# Walk-through: a nanobody against a DUF2553 domain-containing protein from Neobacillus

Target: MDYSYEELVRDIKMGHEIEFSYKGKIYGTLNVKEGFGLGENNKEFVFYKNPQELLDNGTINGKKLKDIWDKVEIITIF

Starting nanobody (VHH): QVQLVESGGGLVQAGGSLRLSCAASGSIINVAGSGWYRQAPGKQRELVAAIKSDGIINYADSVKGRFTLSRDNAKNTVYLQMNSLKPEDTAVYYCNVRFLGVYWGQGTQVTVSS

Computed backbone of the complex, before any changes:
């Protein structure tokens, strides 16, 4: 079953944390007291003040999540 | 840098018990989500039991009443007490912590023989 970008937007705004693979690497989003994070597993995450800023400004390899989402695979929804 | 060390796995007969431990560096378990996930051969990784950052504990329906998640903040350790084990519980069990990043342990094998 596909997990759409619209589902990602909904789930991040609800407070879920999502782990996914893209081009052989594993990435995640976070919802912690430091903010809403985006990054590669085991590396330093970049944090945003709210879900919309993460979605608008967060990038992986210079590309926004919206632009790559058809090429990701979901690993874990926390 | 967060490091996770799992222990407590092994071979046990059906009906038996095991206690898994996950020791984390620092005090991150108190401020981040943490828990246990498992993966059997040929299956996707699934939730077993997890504490969210708000303190709410979620269990998979398949383990409710048999498994108990707890933590010892003085030791920075999360435990999974597994009672009434079944062959269906056979899997590699992974500790997970989410705090400034996403971290997984290396996994500990649990094998339940009939």
């Amino acid at each position: 079953m596909d997990y759409s970008y619209e589902e990602l937007v909904r789930d991040i705004k609800m407070g879920h944390e999502i782990e996914f693979s893209y081009k052989g690497k594993i990435y995640g989003t976070l919802n912690v007291k430091e903010g809403f994070g985006l990054g590669e597993n085991n590396k330093e995450f970049v944090f945003y003040k709210n879900p919309q800023e993460l979605l608008d400004n967060g990038t992986i390899n210079g590309k926004k999540l919206k632009d790559i989402w058809d090429k990701v695979e979901i690993i874990t929804i926390f | 840098q967060v490091q996770l060390v799992e222990s407590g796995g092994g071979l046990v007969q059906a009906g038996g018990s095991l206690r898994l431990s996950c020791a984390a560096s620092g005090s991150i378990i108190n401020v981040a989500g943490s828990g246990w996930y498992r993966q059997a051969p040929g299956k996707q990784r699934e939730l077993v039991a997890a504490i969210k950052s708000d303190g709410i504990i979620n269990y998979a329906d398949s383990v409710k009443g048999r498994f108990t998640l707890s933590r010892d903040n003085a030791k920075n350790t999360v435990y999974l007490q597994m009672n009434s084990l079944k062959p269906e519980d056979t899997a590699v069990y992974y500790c997970n912590v989410r705090f400034l990043g996403v971290y997984w342990g290396q996994g500990t094998q649990v094998t339940v023989s009939s």

The target may be one domain of a longer protein, and its family name marks a domain of unknown function. Numbering runs sequentially along each chain shown, not by an antibody scheme.

The site combines strand and loop residues of the target. The strands supply Glu17, Glu19, Leu30, Val32, Phe47, Ile75, Thr76 and Phe78; the loops supply Lys33, Glu34, Asn41, Asn42, Lys43, Glu44 and Phe45. A binder therefore meets greasy side chains with acidic ones close by, and a polar loop at one edge.

In the starting model, the nanobody's third binding loop (CDR3) did most of the work. Arg98 formed a salt bridge with target Glu17 and lay against Leu30 and Phe78. Phe99, Leu100, Val102 and Tyr103 covered the neighboring target loops. From the framework, Arg45 paired with Glu19, Trp104 hydrogen-bonded to Glu19, and Tyr37 rested on Phe78, as did Asn96 of CDR3.

Every structure and every effect on binding described here was computed by a prediction model, so treat them as reasonable guesses, not measurements. Each candidate was compared with the incumbent, the best design up to that point.

1. Candidate 1 carried three neighboring CDR3 mutations, F99N, L100S and G101Y. In the incumbent, here the starting design, Phe99 lay against target Glu34, Leu100 covered Glu34 and Phe47, and Gly101 only grazed Leu30 and Phe45. The candidate was predicted to bind more weakly, and the incumbent stayed. The model could not place the new side chains reliably, so their contacts are unknown. One plausible factor is L100S: serine is small and polar, a poor substitute for leucine against greasy Phe47.

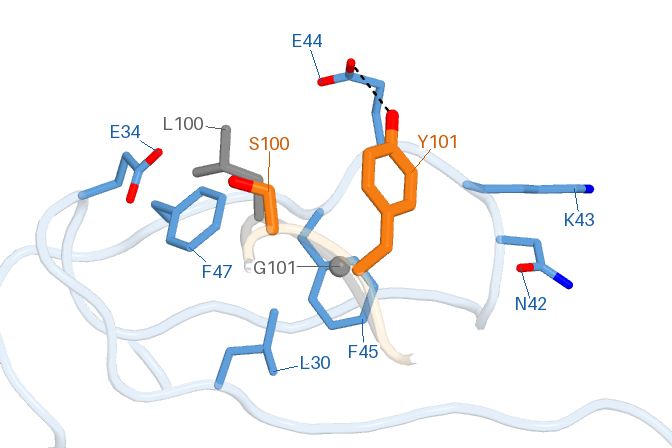
Close-up of L100S and G101Y, with the old side chains in gray, the new ones in orange and target residues including Leu30, Glu34, Phe45 and Phe47 in blue. Each close-up shows one of several predicted models, with close polar atoms joined by dashes; the text follows the consensus of the predictions, so the two can differ.

2. Candidate 2 combined F99L, L100V and V102L. Phe99 and Leu100 had the contacts just described, while Val102 nestled against target Leu30, Asn41 and Phe45. This candidate, too, was predicted to bind more weakly than the starting design, which remained the incumbent. No trustworthy placement emerged for the three new residues. All of them are still greasy, so a change of polarity cannot be the explanation, and the contacts offer no other.

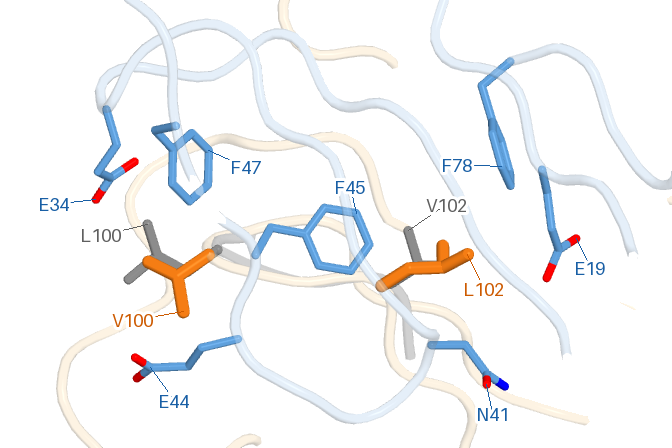
Close-up of V102L and L100V, with target residues including Glu34, Asn41, Phe45 and Phe47.

3. Candidate 3 paired F99L with V102I in CDR3 and added S53R in CDR2. Ser53 had made only slight contact with target Asn31; Phe99 had touched Glu34, and Val102 had touched Leu30, Asn41 and Phe45. Predicted binding was again weaker, and the incumbent was kept. The positions of the new side chains were too uncertain to interpret. Leucine and isoleucine are modest changes here and the arginine sat at the margin, so the cause remains open.

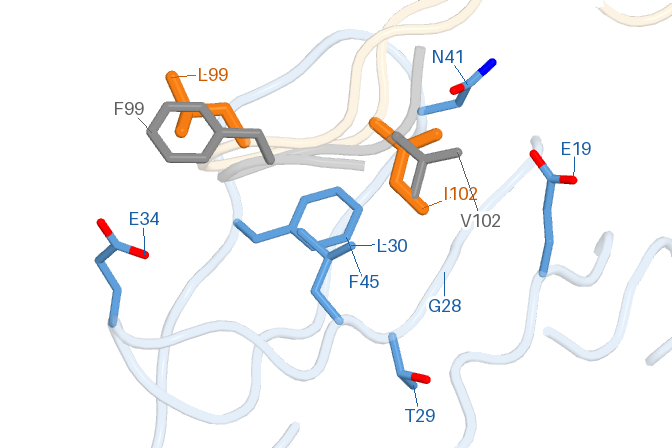
Close-up of V102I and F99L, with target residues including Leu30, Glu34, Asn41 and Phe45.

4. Candidate 4 brought R98T, G101A and Y103N. Arg98 was the residue bridged to target Glu17 and resting on Leu30 and Phe78; Gly101 had only light contact with Leu30 and Phe45, and Tyr103 lay on Asn42. The candidate was predicted to bind much more weakly, leaving the incumbent in place. None of the replacements could be positioned with confidence. Threonine carries no charge, so it could not replace the salt bridge to Glu17, which probably contributed to the large loss.

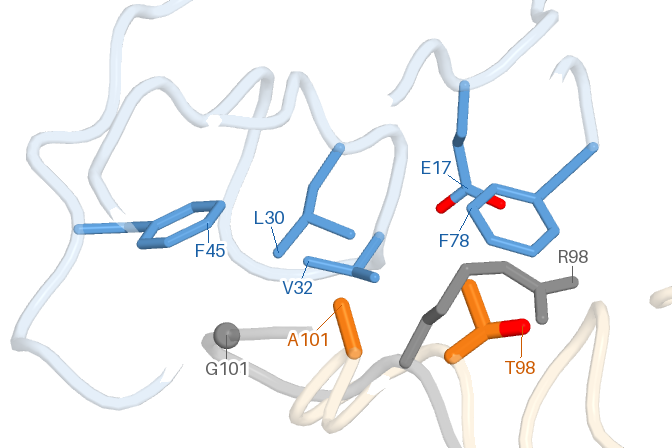
Close-up of R98T and G101A, laid onto the earlier design's pose, with target residues including Glu17, Leu30 and Phe78.

5. In candidate 5 the mutations were G101D and V102P. Gly101 skimmed target Leu30 and Phe45, and Val102 made fuller contact with Leu30, Asn41 and Phe45. Predicted binding fell by a large margin, so the starting design was still the incumbent. The model gave no dependable view of either new residue. Proline is more rigid than valine and may have disturbed the loop's shape, though the aspartate arrived with it and the two effects cannot be separated.

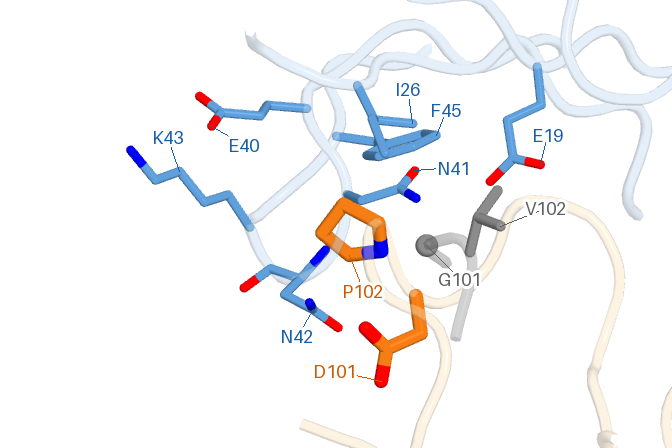
Close-up of V102P and G101D, laid onto the earlier design's pose, with target residues including Asn41, Asn42, Lys43 and Phe45.

6. Candidate 6 had R98V beside G101M. The arginine's partners were Glu17, by salt bridge, and Leu30 and Phe78, by packing; the glycine had little contact with anything. The result was a much weaker predicted binder, and the incumbent did not change. Where the valine and methionine settled could not be determined. Valine suits greasy Leu30 and Phe78 but offers no charge to Glu17, a likely part of the problem.

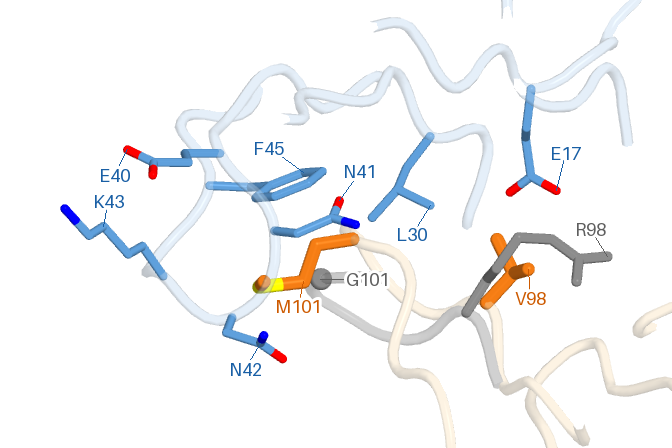
Close-up of R98V and G101M, laid onto the earlier design's pose, with target residues including Glu17, Leu30 and Phe45.

7. Candidate 7 contained R98L, L100K and G101M. At the outset Arg98 held target Glu17, Leu100 covered Glu34 and Phe47, and Gly101 lay near Leu30 and Phe45. This version was predicted to bind much more weakly, and the incumbent was retained. Its new contacts could not be resolved. Leucine is larger than valine but equally uncharged, so the missing partner for Glu17 is again a reasonable suspect. The lysine at 100 cannot be judged separately.

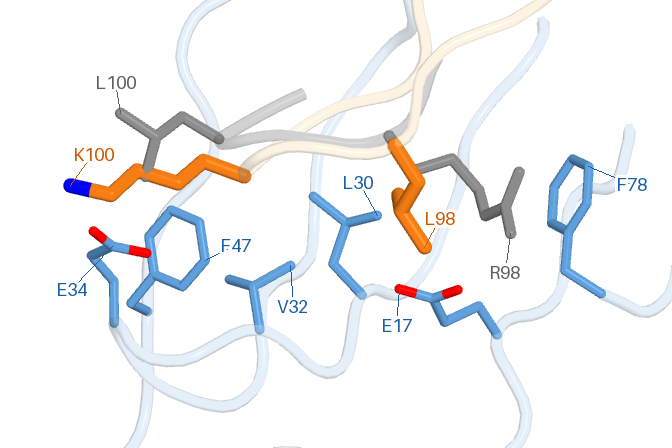
Close-up of R98L and L100K, laid onto the earlier design's pose, with target residues including Glu17, Glu34, Phe47 and Phe78.

8. Candidate 8 joined F99S to V102L. Phe99 touched only Glu34 on the target, while Val102 met Leu30, Asn41 and Phe45. The pair was predicted to bind more tightly, and this candidate became the incumbent. Ser99 made just light contact with Leu30, Val32 and Phe47. Leu102 lay against Glu19 and Phe45 and shared a backbone-to-backbone hydrogen bond with Asn42. Elsewhere, Asn30 of the binder's CDR1 now reached Lys33 and hydrogen-bonded to Glu34. The smaller serine may have made room for that, but the two mutations were not tested apart. V102L had also appeared in candidate 2, in different company.

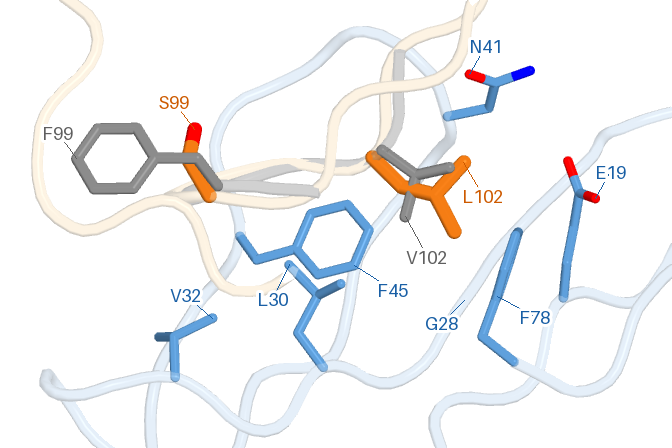
Close-up of V102L and F99S, with target residues including Glu19, Leu30, Val32 and Phe45.

9. Candidate 9 changed both newly involved areas, with N30Y and S99E. In the incumbent, Asn30 rested on target Lys33 and hydrogen-bonded to Glu34, and Ser99 lightly touched Leu30, Val32 and Phe47. The candidate was predicted to bind more weakly and was not carried forward. Tyr30 kept no lasting contact with the target, and Glu99 ended up near Glu34. Packing of Arg98 on Glu17 and of Leu100 on Phe47 also disappeared. Repulsion between the two negative glutamates probably contributed.

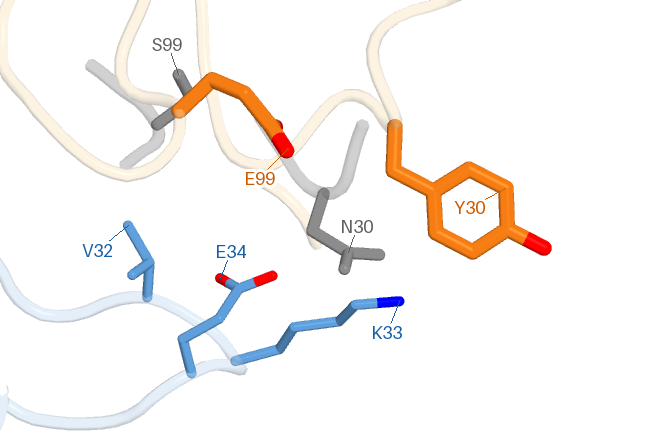
Close-up of S99E and N30Y, with target residues Val32, Lys33 and Glu34.

10. Candidate 10 introduced S99D and G101L. Ser99 had its light contacts with target Leu30, Val32 and Phe47; Gly101 had similarly faint ones with Leu30, Lys43 and Phe45. Predicted binding was much weaker, and candidate 8 stayed the incumbent. Neither new side chain had a position worth reading. A charged aspartate is poorly matched to the greasy residues that Ser99 had faced, which may explain part of the drop.

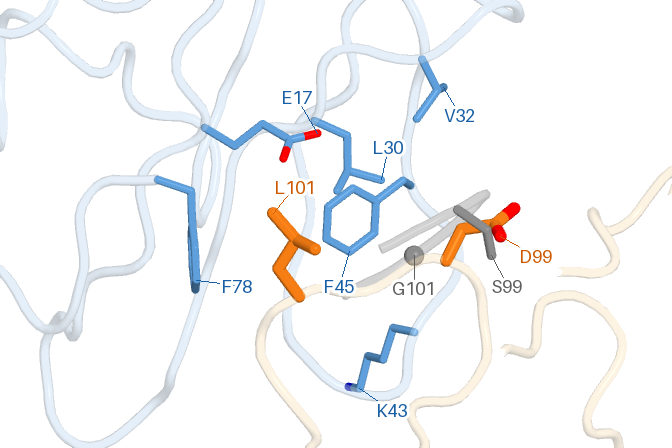
Close-up of S99D and G101L, with target residues including Leu30, Val32, Lys43 and Phe45.

11. Candidate 11 put together G33A in CDR1, N58D in CDR2 and L100R in CDR3. Gly33 and Asn58 had no lasting target contact. Leu100 covered Glu34 and Phe47 and shared a backbone-to-backbone hydrogen bond with Phe45. The candidate was predicted to bind more tightly and became the new incumbent. Arg100 kept all those contacts and added salt bridges to Glu34 and Glu44. Leu102 gained Leu30, Asn41 and Phe78 but lost its packing on Glu19, as Arg98 did on Glu17. A positive side chain between two acidic ones is the likeliest benefit; Ala33 and Asp58 still touched nothing steadily, so their share is unknown.

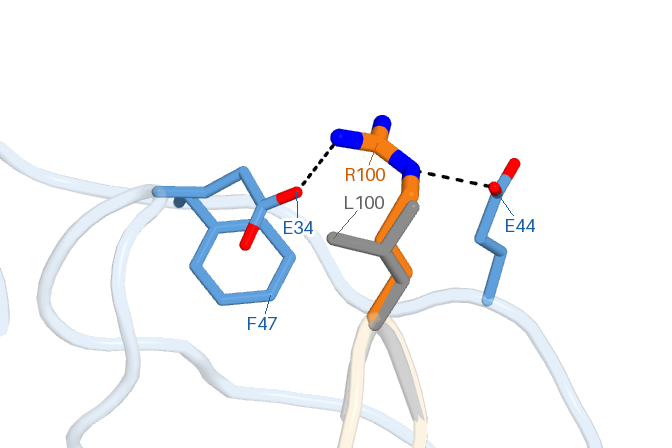
Close-up of L100R, with target residues Glu34, Glu44 and Phe47.

12. Candidate 12 altered three residues in a row: G101K, L102V and Y103E. Gly101 came only slightly into contact with target Leu30, Lys43 and Phe45. Leu102 covered Leu30, Asn41, Phe45 and Phe78 and had its backbone bond with Asn42, while Tyr103 lay on Asn42 and Lys43. The candidate was predicted to bind much more weakly, so the incumbent held. The new arrangement could not be read. One possible factor is the lysine at 101, which would bring a positive charge near positive Lys43.

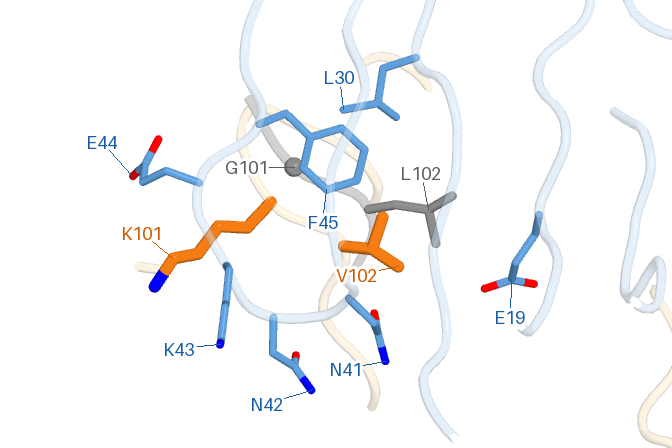
Close-up of L102V and G101K, with target residues including Leu30, Asn41, Asn42, Lys43 and Phe45.

13. Candidate 13 carried A32N, R100L and L102I. Ala32 sat against target Val32, Arg100 bridged Glu34 and Glu44, and Leu102 held its greasy pocket of contacts. Binding was predicted to be weaker, and the incumbent was kept. Asn32 added a hydrogen bond to Glu17, and Ile102 kept its predecessor's contacts while reaching Gly28. Leu100 still covered Glu34, Glu44 and Phe47, but both salt bridges were gone. Their loss is the most likely reason, since the other two positions lost no listed contact.

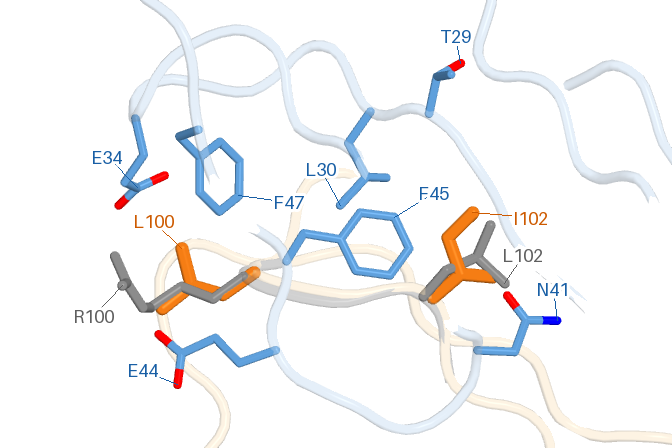
Close-up of L102I and R100L, with target residues including Leu30, Glu34, Glu44 and Phe47.

14. Candidate 14 replaced two isoleucines with serine, I29S in CDR1 and I56S in CDR2. Neither isoleucine had a steady contact with the target. Predicted binding was essentially unchanged, and the incumbent was kept. The serines made no steady contact either, which fits the flat result: polarity at these two positions appears to matter little to the interface.

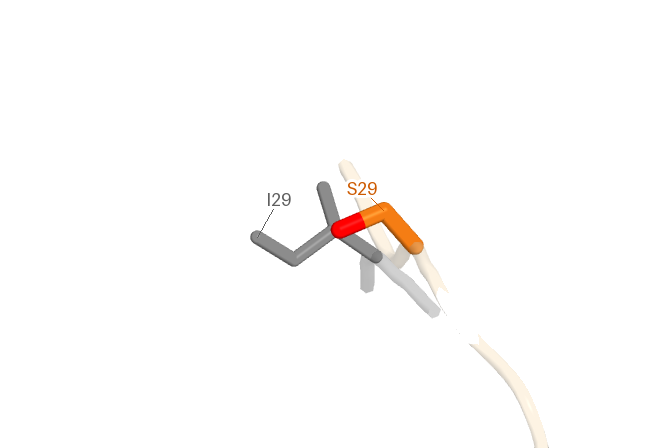
Close-up of I29S, where no target residue is close enough to be drawn.

15. Candidate 15 combined G101W with L102H. Gly101 was the lightly placed residue near target Leu30, Lys43 and Phe45; Leu102 covered Leu30, Asn41, Phe45 and Phe78 and bonded through its backbone to Asn42. The candidate was predicted to bind much more weakly and was dropped. Trp101 did find Asn42 and Lys43, and His102 met Glu19, Leu30 and Phe78. In exchange, Tyr103 lost both its partners, Asn30 lost its packing on Glu34, and the backbone bond at 102 vanished. The bulky tryptophan may have crowded out its neighbors.

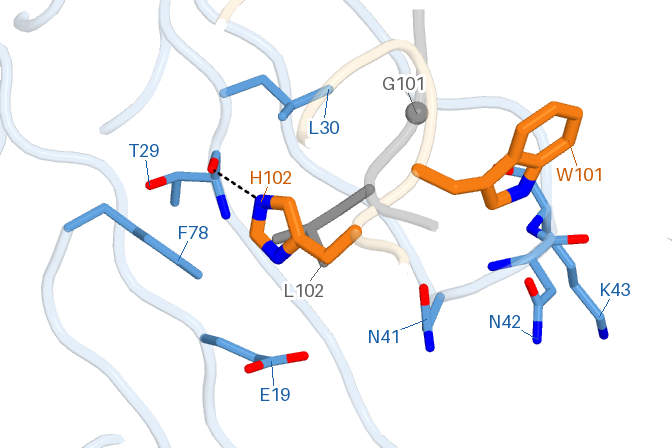
Close-up of L102H and G101W, with target residues including Glu19, Leu30, Asn42, Lys43 and Phe78.

16. Candidate 16 made three CDR3 changes, R100H, L102F and Y103F. Arg100 held target Glu34 and Glu44, Leu102 filled its greasy patch, and Tyr103 lay on Asn42 and Lys43. Predicted binding was much weaker, and the incumbent remained. His100 had only faint contact with Leu30, Lys43 and Phe45. Phe102 rested on Glu19, Gly28, Leu30 and Phe78, with its backbone hydrogen-bonded to Asn41, and Phe103 kept Asn42 alone. Trp104 gained Thr76 but lost its packing on Glu19 and its backbone bond to Asn42; Arg98 lost Leu30. The missing salt bridges at 100 probably mattered, amid wide rearrangement.

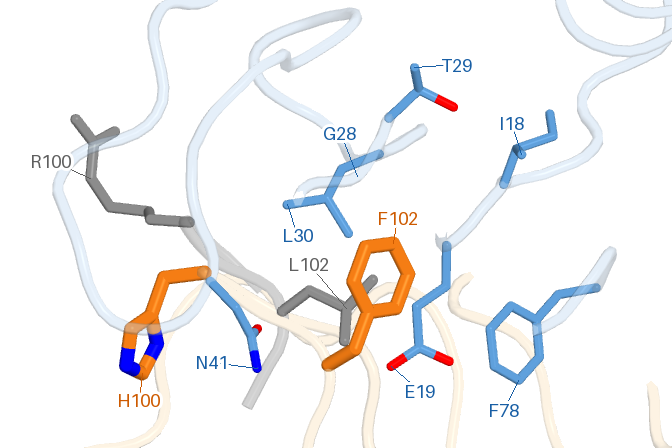
Close-up of L102F and R100H, with target residues including Glu19, Leu30, Asn41 and Phe78.

17. Candidate 17 set R98E alongside G101V. Arg98 still bridged target Glu17 and leaned on Leu30 and Phe78, and Gly101 still had only faint contacts. The candidate was predicted to bind much more weakly, so the incumbent stood. No new contacts could be assigned with confidence. Swapping a positive for a negative charge opposite Glu17 would turn attraction into repulsion, a likely contributor.

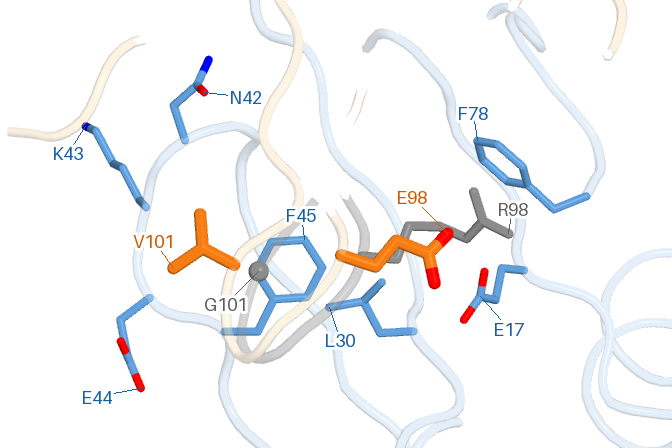
Close-up of R98E and G101V, with target residues including Glu17, Leu30, Phe45 and Phe78.

18. Candidate 18 had K52T in CDR2 and R100L in CDR3. Lys52 made no steady target contact, whereas Arg100 bridged Glu34 and Glu44 and covered Phe47. Binding was predicted to be weaker, and the incumbent was kept. Thr52 also touched nothing steadily. Leu100 lay on Glu34, Glu44 and Phe47 without any salt bridge, while Leu102 picked up Glu19. Lost charge pairing at 100 is the natural inference, although K52T was not tested alone.

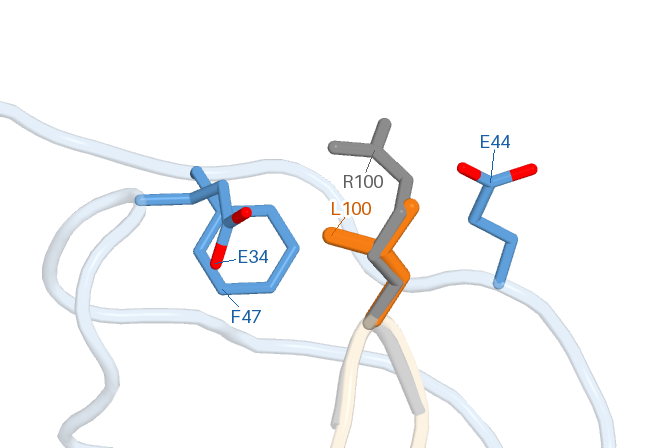
Close-up of R100L, with target residues Glu34, Glu44 and Phe47.

19. Candidate 19 mixed A32L, R98I and Y103R. Ala32 sat on target Val32, Arg98 bridged Glu17, and Tyr103 covered Asn42 and Lys43. The candidate was predicted to bind much more weakly, and the incumbent was unchanged. The replacements had no reliable placement. Isoleucine, like the other uncharged residues tried at 98, could not pair with Glu17, which probably accounts for some of the loss.

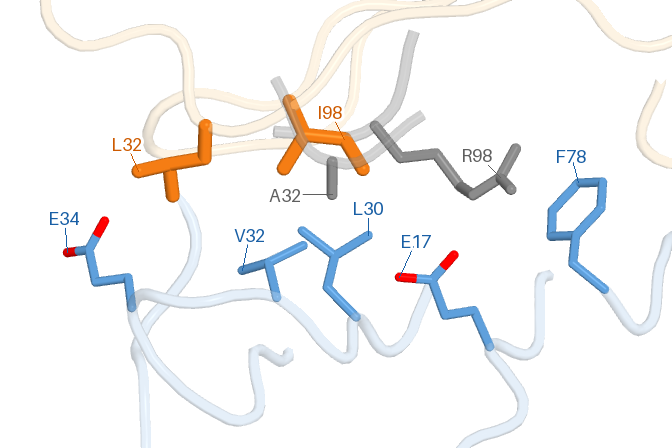
Close-up of R98I and A32L, with target residues including Glu17, Leu30, Val32 and Phe78.

The best design overall was therefore candidate 11, which carries F99S, V102L, G33A, N58D and L100R relative to the start. It was predicted to bind far more tightly than the starting design, with moderate confidence in the modelled interface.

Final design: QVQLVESGGGLVQAGGSLRLSCAASGSIINVAASGWYRQAPGKQRELVAAIKSDGIIDYADSVKGRFTLSRDNAKNTVYLQMNSLKPEDTAVYYCNVRSRGLYWGQGTQVTVSS

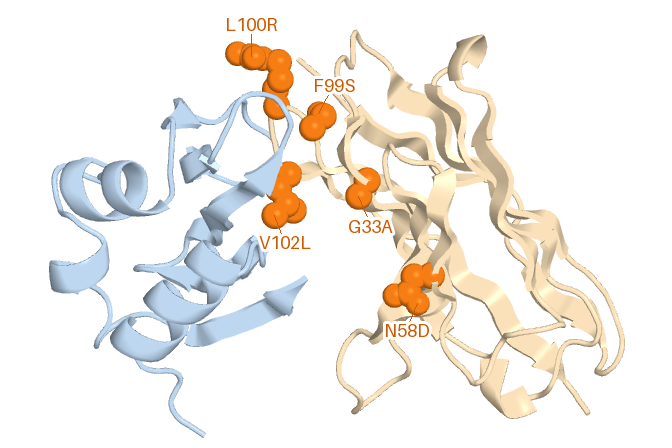
The whole final complex, with the target in pale blue, the binder in pale orange and the side chains that differ from the start as orange spheres.

**What this target wants from a binder**

The predictions favor positive charge facing the target's acidic residues. Arg98 pairs with Glu17 while lying on Leu30 and Phe78; threonine, valine, leucine, isoleucine and glutamate there all accompanied large predicted losses, though always with other mutations. At 100, arginine spans Glu34 and Glu44 and still covers Phe47. Both returns to leucine were predicted to be weaker, and histidine came with a larger loss. Arg45, never varied, pairs with Glu19.

Position 102 favors a medium-sized greasy side chain against Leu30, Asn41, Phe45 and Phe78. Leucine serves in the best design; isoleucine kept its contacts, so its merit is unsettled. Proline, histidine and phenylalanine all appeared in much weaker predicted binders. At 99, small, uncharged serine looks suitable, while aspartate and glutamate are best avoided near Glu34. Asn30 is worth keeping for its contacts with Lys33 and Glu34.

Gly101 is best left alone: every replacement, small or large, greasy or charged, came with weaker predicted binding, though never by itself. Tyr103, against Asn42 and Lys43, deserves similar caution. Tyr37, Asn96 and Trp104 complete the modelled interface but were never mutated, so their importance is inferred from contacts alone. Positions 29 and 56 appear free to vary.